# Mutating a nanobody against a DUF2141 domain-containing protein

The target is a DUF2141 domain-containing protein from Flavobacteriaceae.

Target sequence: MRNIIGLITLLATWALPAQNRLEIEVEGVEASEGEIQIALYTHEKDFLSMEGVFRADSVKASKGTTLISVEDLPAGTYALAIFHDRNSNKRLDTNWIGVPKEPLGFSNARMRTFGPPTFEDCMMHVQADARITIRLE

Starting nanobody, numbered sequentially rather than by an antibody scheme: QVKLEESGGGLVQAGGSLRLSCAASGSTSSVERMGWFRQAPGKEREFVADIGVRSGKTYYADSVKGRFTIYRDNYKNTVYLQMNSLKPEDTAVYYCNAKEKLFDPEYWGQGTQVTVSS

Predicted structure:
């Protein structure tokens, strides 16, 4: 019997994080005027901080349902905040005076009686292309 | 609790300059942005400018871009508004504002009067 010495080659592969598309369906849009504004957050201490926004985007509002597509999103955990800016004068990463009075939505959570949800309440885990539905209230 | 105290207001001729100061005191560690709003008689309070406490990122209302500059002292909780090329329509009470996170309390000063004569 011949001894077979198997060479085990350990290949260290450098895998880049997957780049994913997140489709966001925004429901409860009361009017087509203005924009739907979104902010993505990646960390608890940054959540709902103007300076801590990982990604911000906007699209023109469509009454009823408005669709937003976020491209090139690394795999990871995110929290999402959205609002309807009817007069196109506010952003989550710039001027947010009056944002708490606008129609609002969060990933996986709702506004609580004594304040907004936490980052943990809003967490969504993105590992592949994904879709989430958020209702404005 | 954050307390804001404005100073530097006054009467100035059109084309002149003023510098407003806002000193923040109290529990300021959670303040993320500081800035200025103004209110003319019979009008709603309007945004003028603000600055990020850590980032230094600034934003201006269109009506003041190129004439007003907001900046802060790195060693003090003090924000300044340099107002150049003043116009009569800049006449208002100027209020300092401090913001924490989006849904946290925001704070207001008592206001300082700026009057620009023609």
């Amino acid at each position: 019997m011949r001894n077979i010495i198997g060479l085990i080659t350990l290949l260290a592969t450098w895998a880049l994080p997957a780049q994913n598309r997140l489709e966001i369906e925004v429901e409860g849009v009361e009017a087509s005027e203005g924009e739907i504004q979104i902010a993505l957050y990646t960390h608890e201490k940054d959540f709902l901080s103007m300076e801590g926004v990982f990604r911000a985007d906007s699209v023109k509002a469509s009454k009823g349902t408005t669709l937003i597509s976020v491209e090139d999103l690394p795999a990871g955990t995110y929290a999402l905040a959205i609002f309807h800016d009817r007069n196109s004068n506010k952003r989550l990463d710039t001027n947010w005076i009056g944002v708490p009075k606008e129609p609002l939505g969060f990933s996986n959570a709702r506004m609580r009686t004594f304040g907004p949800p936490t980052f943990e309440d809003c967490m969504m885990h993105v590992q592949a292309d994904a879709r989430i539905t958020i209702r404005l209230e | 609790q954050v307390k804001l105290e404005e100073s530097g207001g006054g009467l100035v001729q059109a084309g002149g300059s003023l510098r407003l100061s806002c000193a923040a005191s109290g529990s300021t560690s959670s303040v993320e942005r500081m800035g200025w709003f103004r209110q003319a008689p019979g009008k709603e309070r309007e945004f003028v400018a603000d600055i990020g406490v850590r980032s230094g990122k600034t934003y201006y209302a269109d009506s003041v871009k190129g004439r007003f500059t907001i900046y802060r002292d790195n060693y003090k909780n003090t924000v300044y508004l340099q107002m150049n090329s003043l116009k009569p329509e800049d006449t208002a009470v100027y209020y300092c504002n401090a913001k924490e996170k989006l849904f946290d309390p925001e704070y207001w000063g008592q206001g300082t009067q700026v009057t620009v004569s023609s």

Every structure and every change in binding described here is computed, not measured.

## E to S at position 32 and L to F at position 102

Is this pair of mutations positive, negative or null for affinity? Strongly negative, the prediction says.

In the starting binder, E32 in CDR1 hydrogen-bonds to target S49 and the M50 backbone. L102 in CDR3 makes a backbone hydrogen bond with target L48 and nestles against L48, W96, V99 and P100. The candidate cannot be placed reliably on the target. Serine may be too short or phenylalanine too bulky, but their effects cannot be separated. The starting sequence remains the working design.

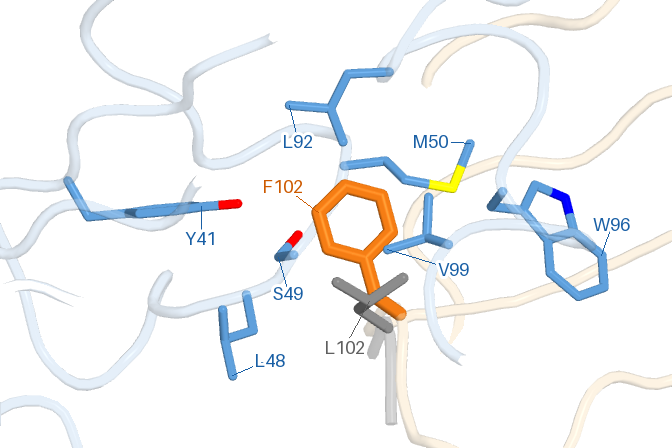
L to F at position 102, with the old side chain gray, the new one orange, and target residues including L48, W96 and V99 blue. Only one of the repeated predictions is pictured each time, with dashes for its possible hydrogen bonds; the text goes by what most predictions agree on, which may be fewer bonds.

## G to L at position 52

Does this candidate bind worse than the working design? No, it is predicted to bind better.

Glycine in CDR2 only grazes target E51, whereas leucine rests against it. Binder V53 and R54 gain hydrogen bonds to E51, although binder R33 loses its salt bridge to that residue. Leucine probably fills space and steadies a flexible loop around the glutamate. The mutation joins the working design.

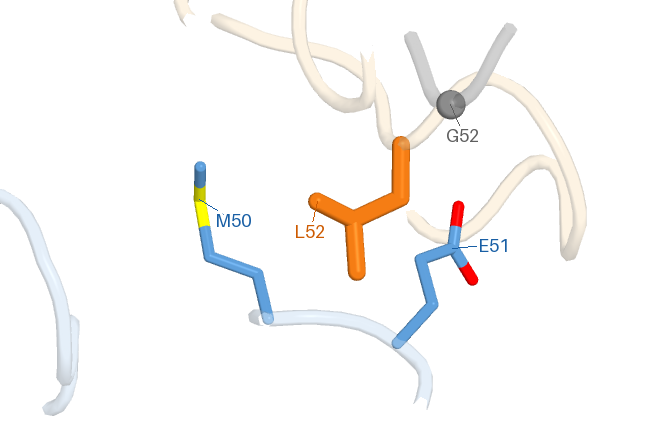
G to L at position 52, beside target M50 and E51.

## K to R at position 101

Could this mutation cost the binder some of its grip? No, the modelled grip stays about as before.

K101 in CDR3 hydrogen-bonds to the backbone of target K45 and lies along L48 and S49. Arginine keeps that bond and adds one to the target's F47 backbone, but gives up the L48 contact, while binder R54 loses its bond to the E51 backbone. Either long, positive side chain seems to serve. Lysine stays.

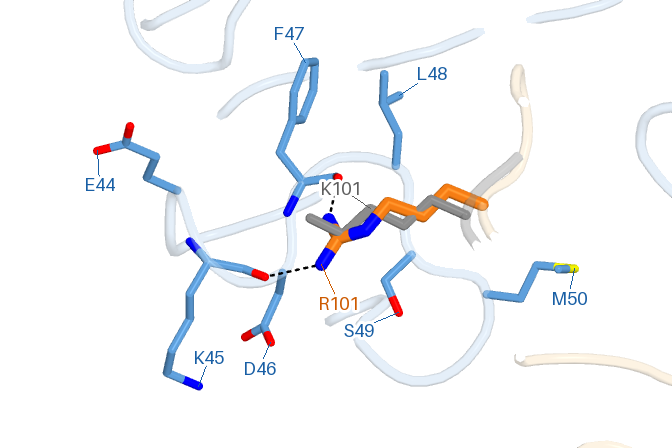
K to R at position 101, with target K45, F47, L48 and S49.

## D to S at position 50 and F to Y at position 103

Is this pair an upgrade for binding? No, it is a large predicted downgrade.

D50 in CDR2 forms a salt bridge with target R91, and F103 in CDR3 occupies a hydrophobic pocket lined by target L48, P100, L104, F106, M111 and P116. No dependable complex emerges for the candidate. Serine removes a charge and tyrosine brings a hydroxyl to a greasy site, so either could contribute. Neither is kept.

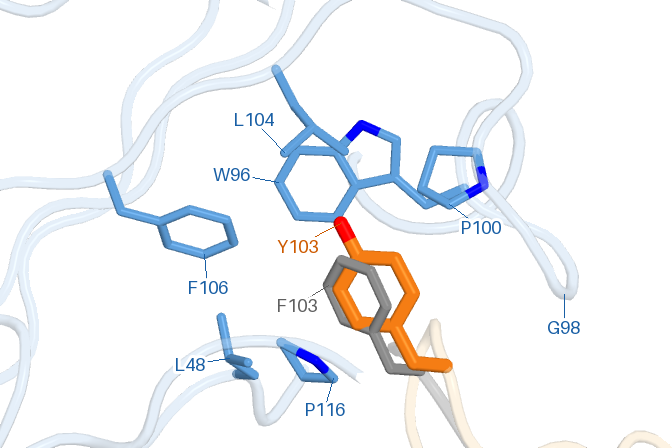
F to Y at position 103, overlaid on the earlier design's pose, among target L48, P100, L104, F106 and P116.

## E to F at position 106

Ranked side by side, which binds more strongly, this candidate or the working design? The candidate appears stronger in the prediction.

The CDR3 glutamate has no lasting contact with the target, while phenylalanine lies against target W96 and G98. The binder's framework also engages W96, through packing by F37 and a hydrogen bond from E44, and binder E32 gains contact with target E51. An aromatic ring plausibly helps enclose the tryptophan. The mutation is carried forward.

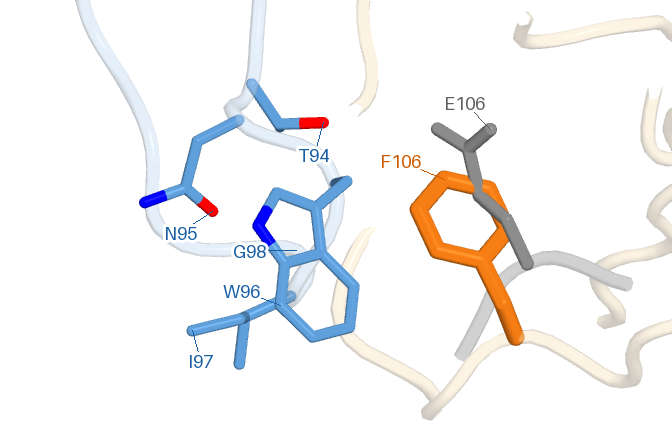
E to F at position 106, near target W96, I97 and G98.

## K to Q at position 101

When this candidate is compared with the working design, which binds more tightly? The working design does, by a wide computed margin.

Lysine reaches the backbone of target K45 while its stem touches L48 and S49. With glutamine, the binder's placement becomes uncertain. Glutamine can donate hydrogen bonds but is shorter and neutral, so the tolerance of arginine suggests that reach, charge or both matter. Lysine is retained.

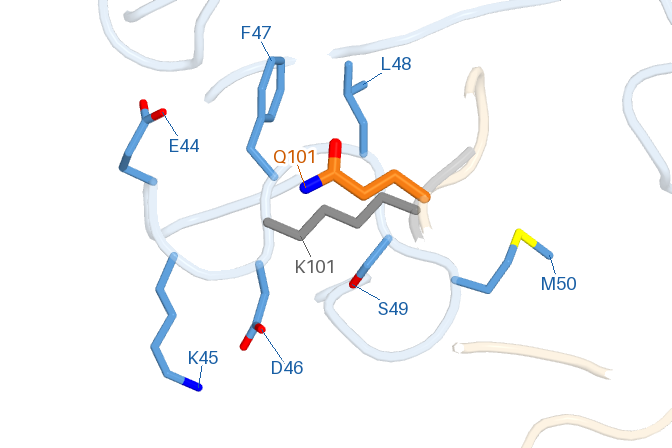
K to Q at position 101, with target K45, L48 and S49.

## L to A at position 52 and F to Y at position 103

How does this pair rate for affinity: positive, negative or null? Negative, most likely, with a large predicted loss.

Binder L52 now contacts target M50 and E51, and F103 fills its pocket, which here includes target L92. The candidate yields no trustworthy arrangement. Alanine would shed some of leucine's packing, and tyrosine might bury an unpaired hydroxyl. Tyrosine has now appeared in two poor candidates, though never alone. Both mutations are dropped.

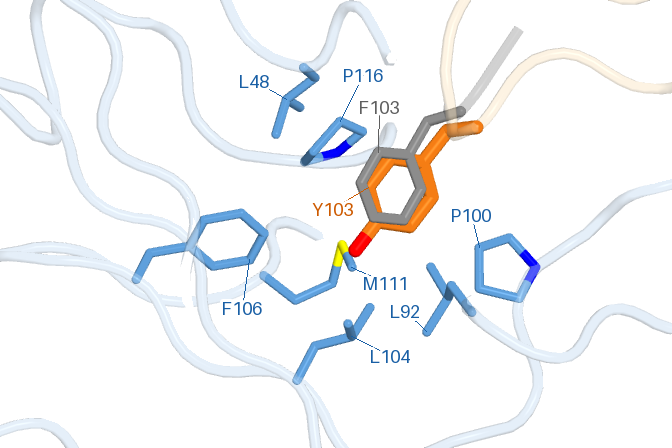
F to Y at position 103, surrounded by target L48, L92, P100, L104, F106, M111 and P116.

## R to D at position 33

Is the nanobody a worse binder after this mutation? Yes, it is expected to bind far worse.

R33 in CDR1 leans on target M50 and sits near the like charge of target R91. Aspartate might seem a good partner for R91, yet the model finds no convincing fit. Perhaps the long side chain against M50 matters more than relieving repulsion, or an acid is unwelcome near target E51. The working design is unchanged.

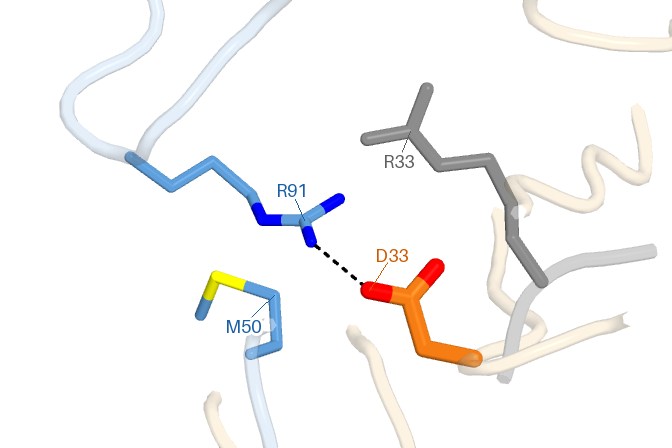
R to D at position 33, beside target M50 and R91.

## L to R at position 102

Could arginine here weaken the binder's grip? Yes, the predicted grip loosens sharply.

In the working design, L102 pairs its backbone with target L48 and tucks its side chain among L48, M50 and L92. The candidate's contacts cannot be read with confidence, but burying a long, charged group among these nonpolar residues is probably costly. Leucine stays.

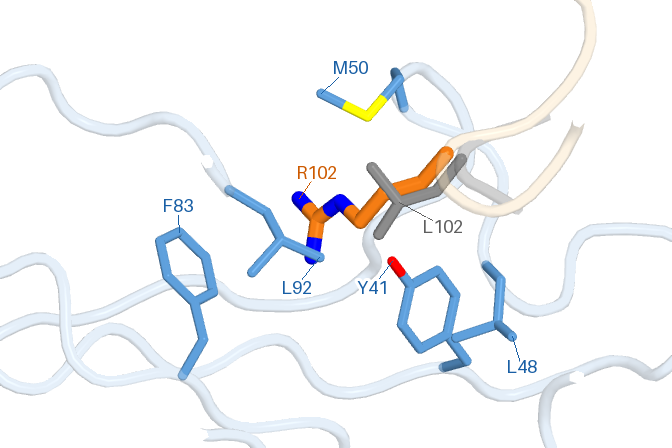
L to R at position 102, among target Y41, L48, M50, F83 and L92.

## D to E at position 50 and R to Y at position 54

Do these mutations upgrade the working design? No, they are a steep downgrade in computed binding.

Binder D50 pairs with target R91, while R54 touches target E51 and bonds to it through its own backbone. The candidate has no well-defined position on the target. A longer acid could crowd the interface, or tyrosine could disturb CDR2, but neither is tested alone. Both are set aside.

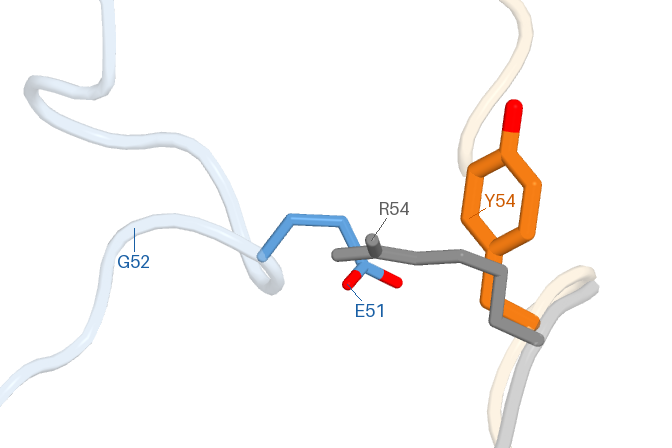
R to Y at position 54, next to target E51 and G52.

## V to I at position 53 and L to D at position 102

Which ranks as the stronger binder, this candidate or the working design? The working design is predicted to be much stronger.

Binder V53 bonds to target E51 through its backbone, which isoleucine could also do. Aspartate, however, puts a charge where L102 meets target L48, M50 and L92. Given the result with arginine, position 102 is the likelier cause, although there is no reliable structure of the candidate to check. Neither mutation goes forward.

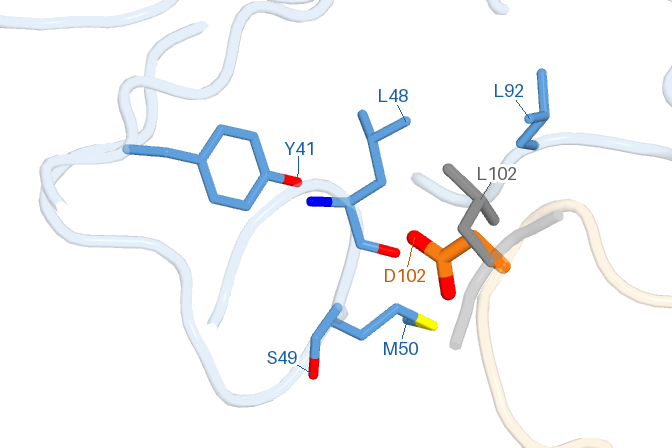
L to D at position 102, with target L48, M50 and L92.

## D to S at position 50

Of this candidate and the working design, which binds more tightly? Neither; their predicted binding looks equivalent.

Serine loses the salt bridge to target R91 and makes no steady contact in its place. Binder E44 also loses its hydrogen bond to target W96. The bridge therefore seems dispensable, which points to Y103 as the trouble in the earlier pairing with S50, though the working design has changed since then. D50 remains.

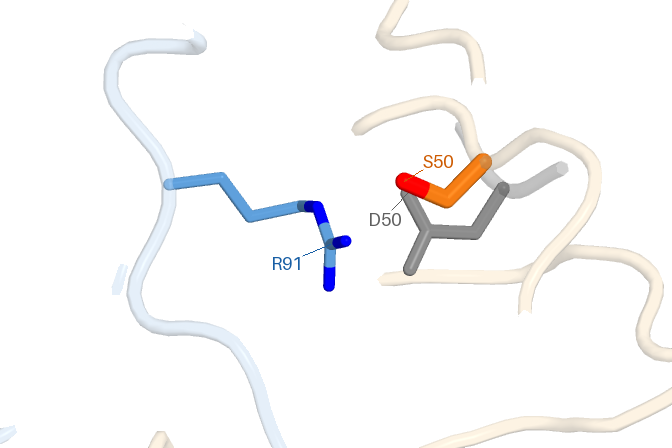
D to S at position 50, beside target R91.

## R to K at position 33 and F to L at position 103

Is the effect of this pair on affinity positive, negative or null? Positive, according to the prediction.

Like arginine, K33 rests on target M50 near R91. L103 keeps contact with target L48, L104, F106 and P116 but no longer reaches L92, P100 or M111. Binder E32 also loses its packing against target E51, as does binder F47 against target R91. These thinner contacts do not explain the gain, and neither mutation can take the credit alone. Both enter the working design.

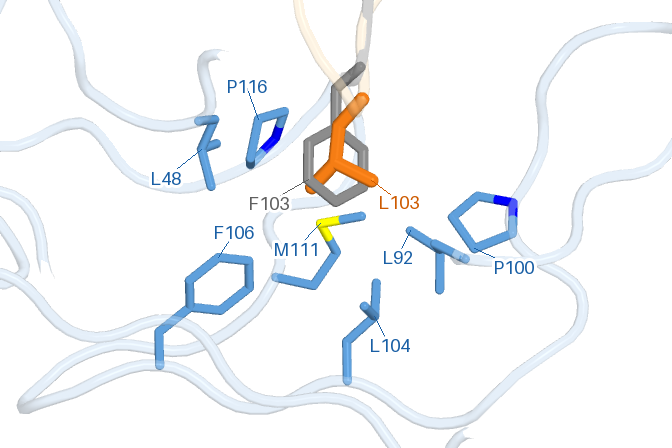
F to L at position 103, among target L48, L92, P100, L104, F106, M111 and P116.

## F to D at position 106

Does the nanobody bind worse with this mutation? Yes, its modelled binding is worse.

Binder F106 covers target W96, I97 and G98, whereas aspartate only brushes T94, I97 and G98. Packing is lost elsewhere too: binder F37 with target W96, binder L52 with target M50, and binder K101 with target S49. Both acids seen here fare worse than phenylalanine, suggesting that this target loop prefers a broad nonpolar partner. Phenylalanine stays.

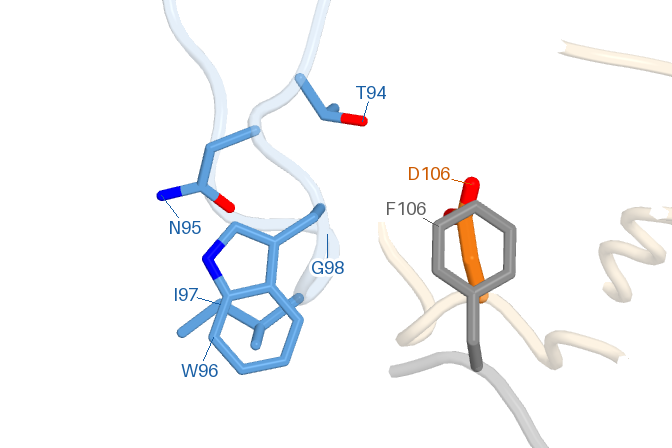
F to D at position 106, near target T94, W96, I97 and G98.

## V to L at position 53

Might this mutation cost the binder some grip? No, the expected grip is about the same.

Leucine preserves the backbone hydrogen bond that valine makes to target E51, which probably explains why the swap matters little. Binder Y59 gains packing and a hydrogen bond with target N89, without an evident benefit. The working design keeps valine.

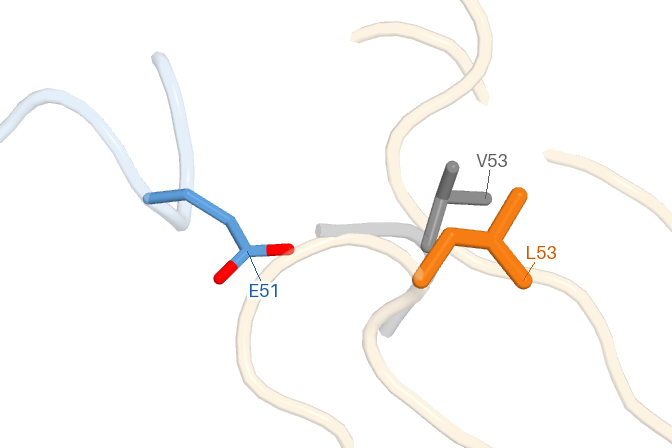
V to L at position 53, beside target E51.

## L to G at position 52

Is this mutation an upgrade for binding? No, it is a predicted downgrade.

Leucine lies against target M50 and E51. Glycine hardly reaches E51, and binder V53 loses its backbone bond to that residue. This mirrors the earlier gain and supports the inference that leucine both fills space and positions the neighboring backbone. Leucine is retained.

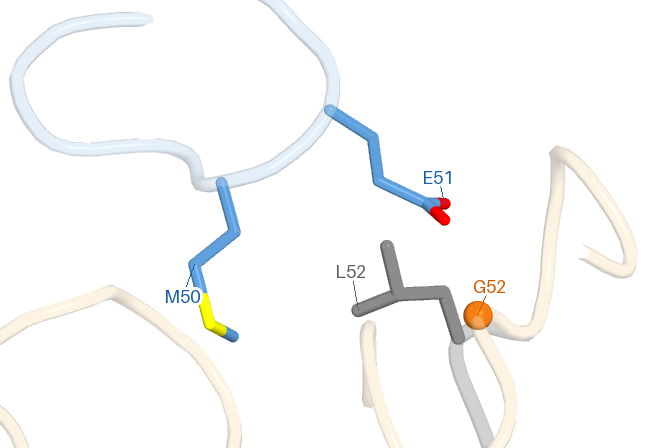
L to G at position 52, with target M50 and E51.

## K to A at position 101

Ranked against the working design, does this candidate bind more or less strongly? Far less strongly, by prediction.

Alanine cannot make lysine's hydrogen bond to the backbone of target K45, and packing against L48 and S49 gives way to faint contact with L48 and M50. Together with arginine and glutamine, it suggests that this site needs a long, positive side chain. Lysine stays.

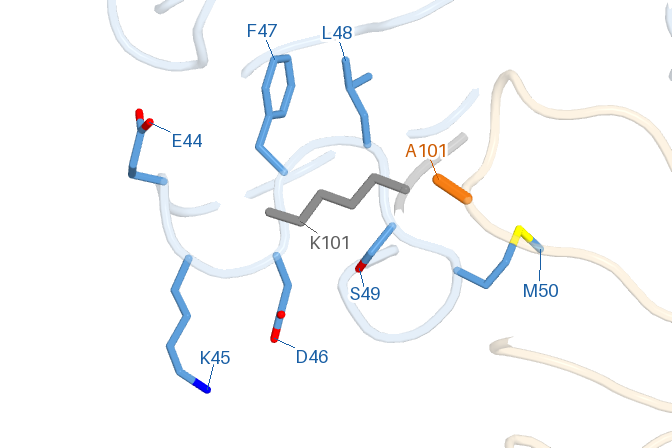
K to A at position 101, with target K45, L48, S49 and M50.

## The resulting design

The best design carries R to K at position 33, G to L at position 52, F to L at position 103 and E to F at position 106. It is predicted to bind far better than the starting nanobody, and its interface is modelled with confidence.

Final sequence: QVKLEESGGGLVQAGGSLRLSCAASGSTSSVEKMGWFRQAPGKEREFVADILVRSGKTYYADSVKGRFTIYRDNYKNTVYLQMNSLKPEDTAVYYCNAKEKLLDPFYWGQGTQVTVSS

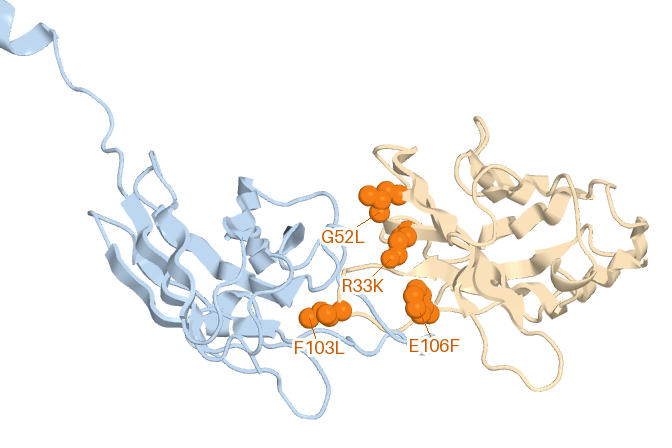
The whole final complex, with the target pale blue, the binder pale orange and the side chains that differ from the start as orange spheres.

## What this target wants from a binder

In CDR3, the predictions favor lysine or arginine at position 101 to reach the backbone of target K45, followed by leucines at 102 and 103 for the hydrophobic surface around target L48. They also favor phenylalanine at 106, which joins framework F37, R45 and W108 around target W96.

In the other loops, they favor a long, positive side chain at 33 against target M50, and leucine at 52 against M50 and E51, with the backbone of binder residues 53 to 55 bonding to E51. Binder E32 holds target S49, though its contribution is never isolated. Serine at 50 and leucine at 53 are tolerated.

The predictions disfavor glutamine or alanine at 101, arginine at 102, acids at 33 or 106, and glycine at 52. Tyrosine at 103 and aspartate or phenylalanine at 102 also look risky, although that evidence comes only from paired mutations.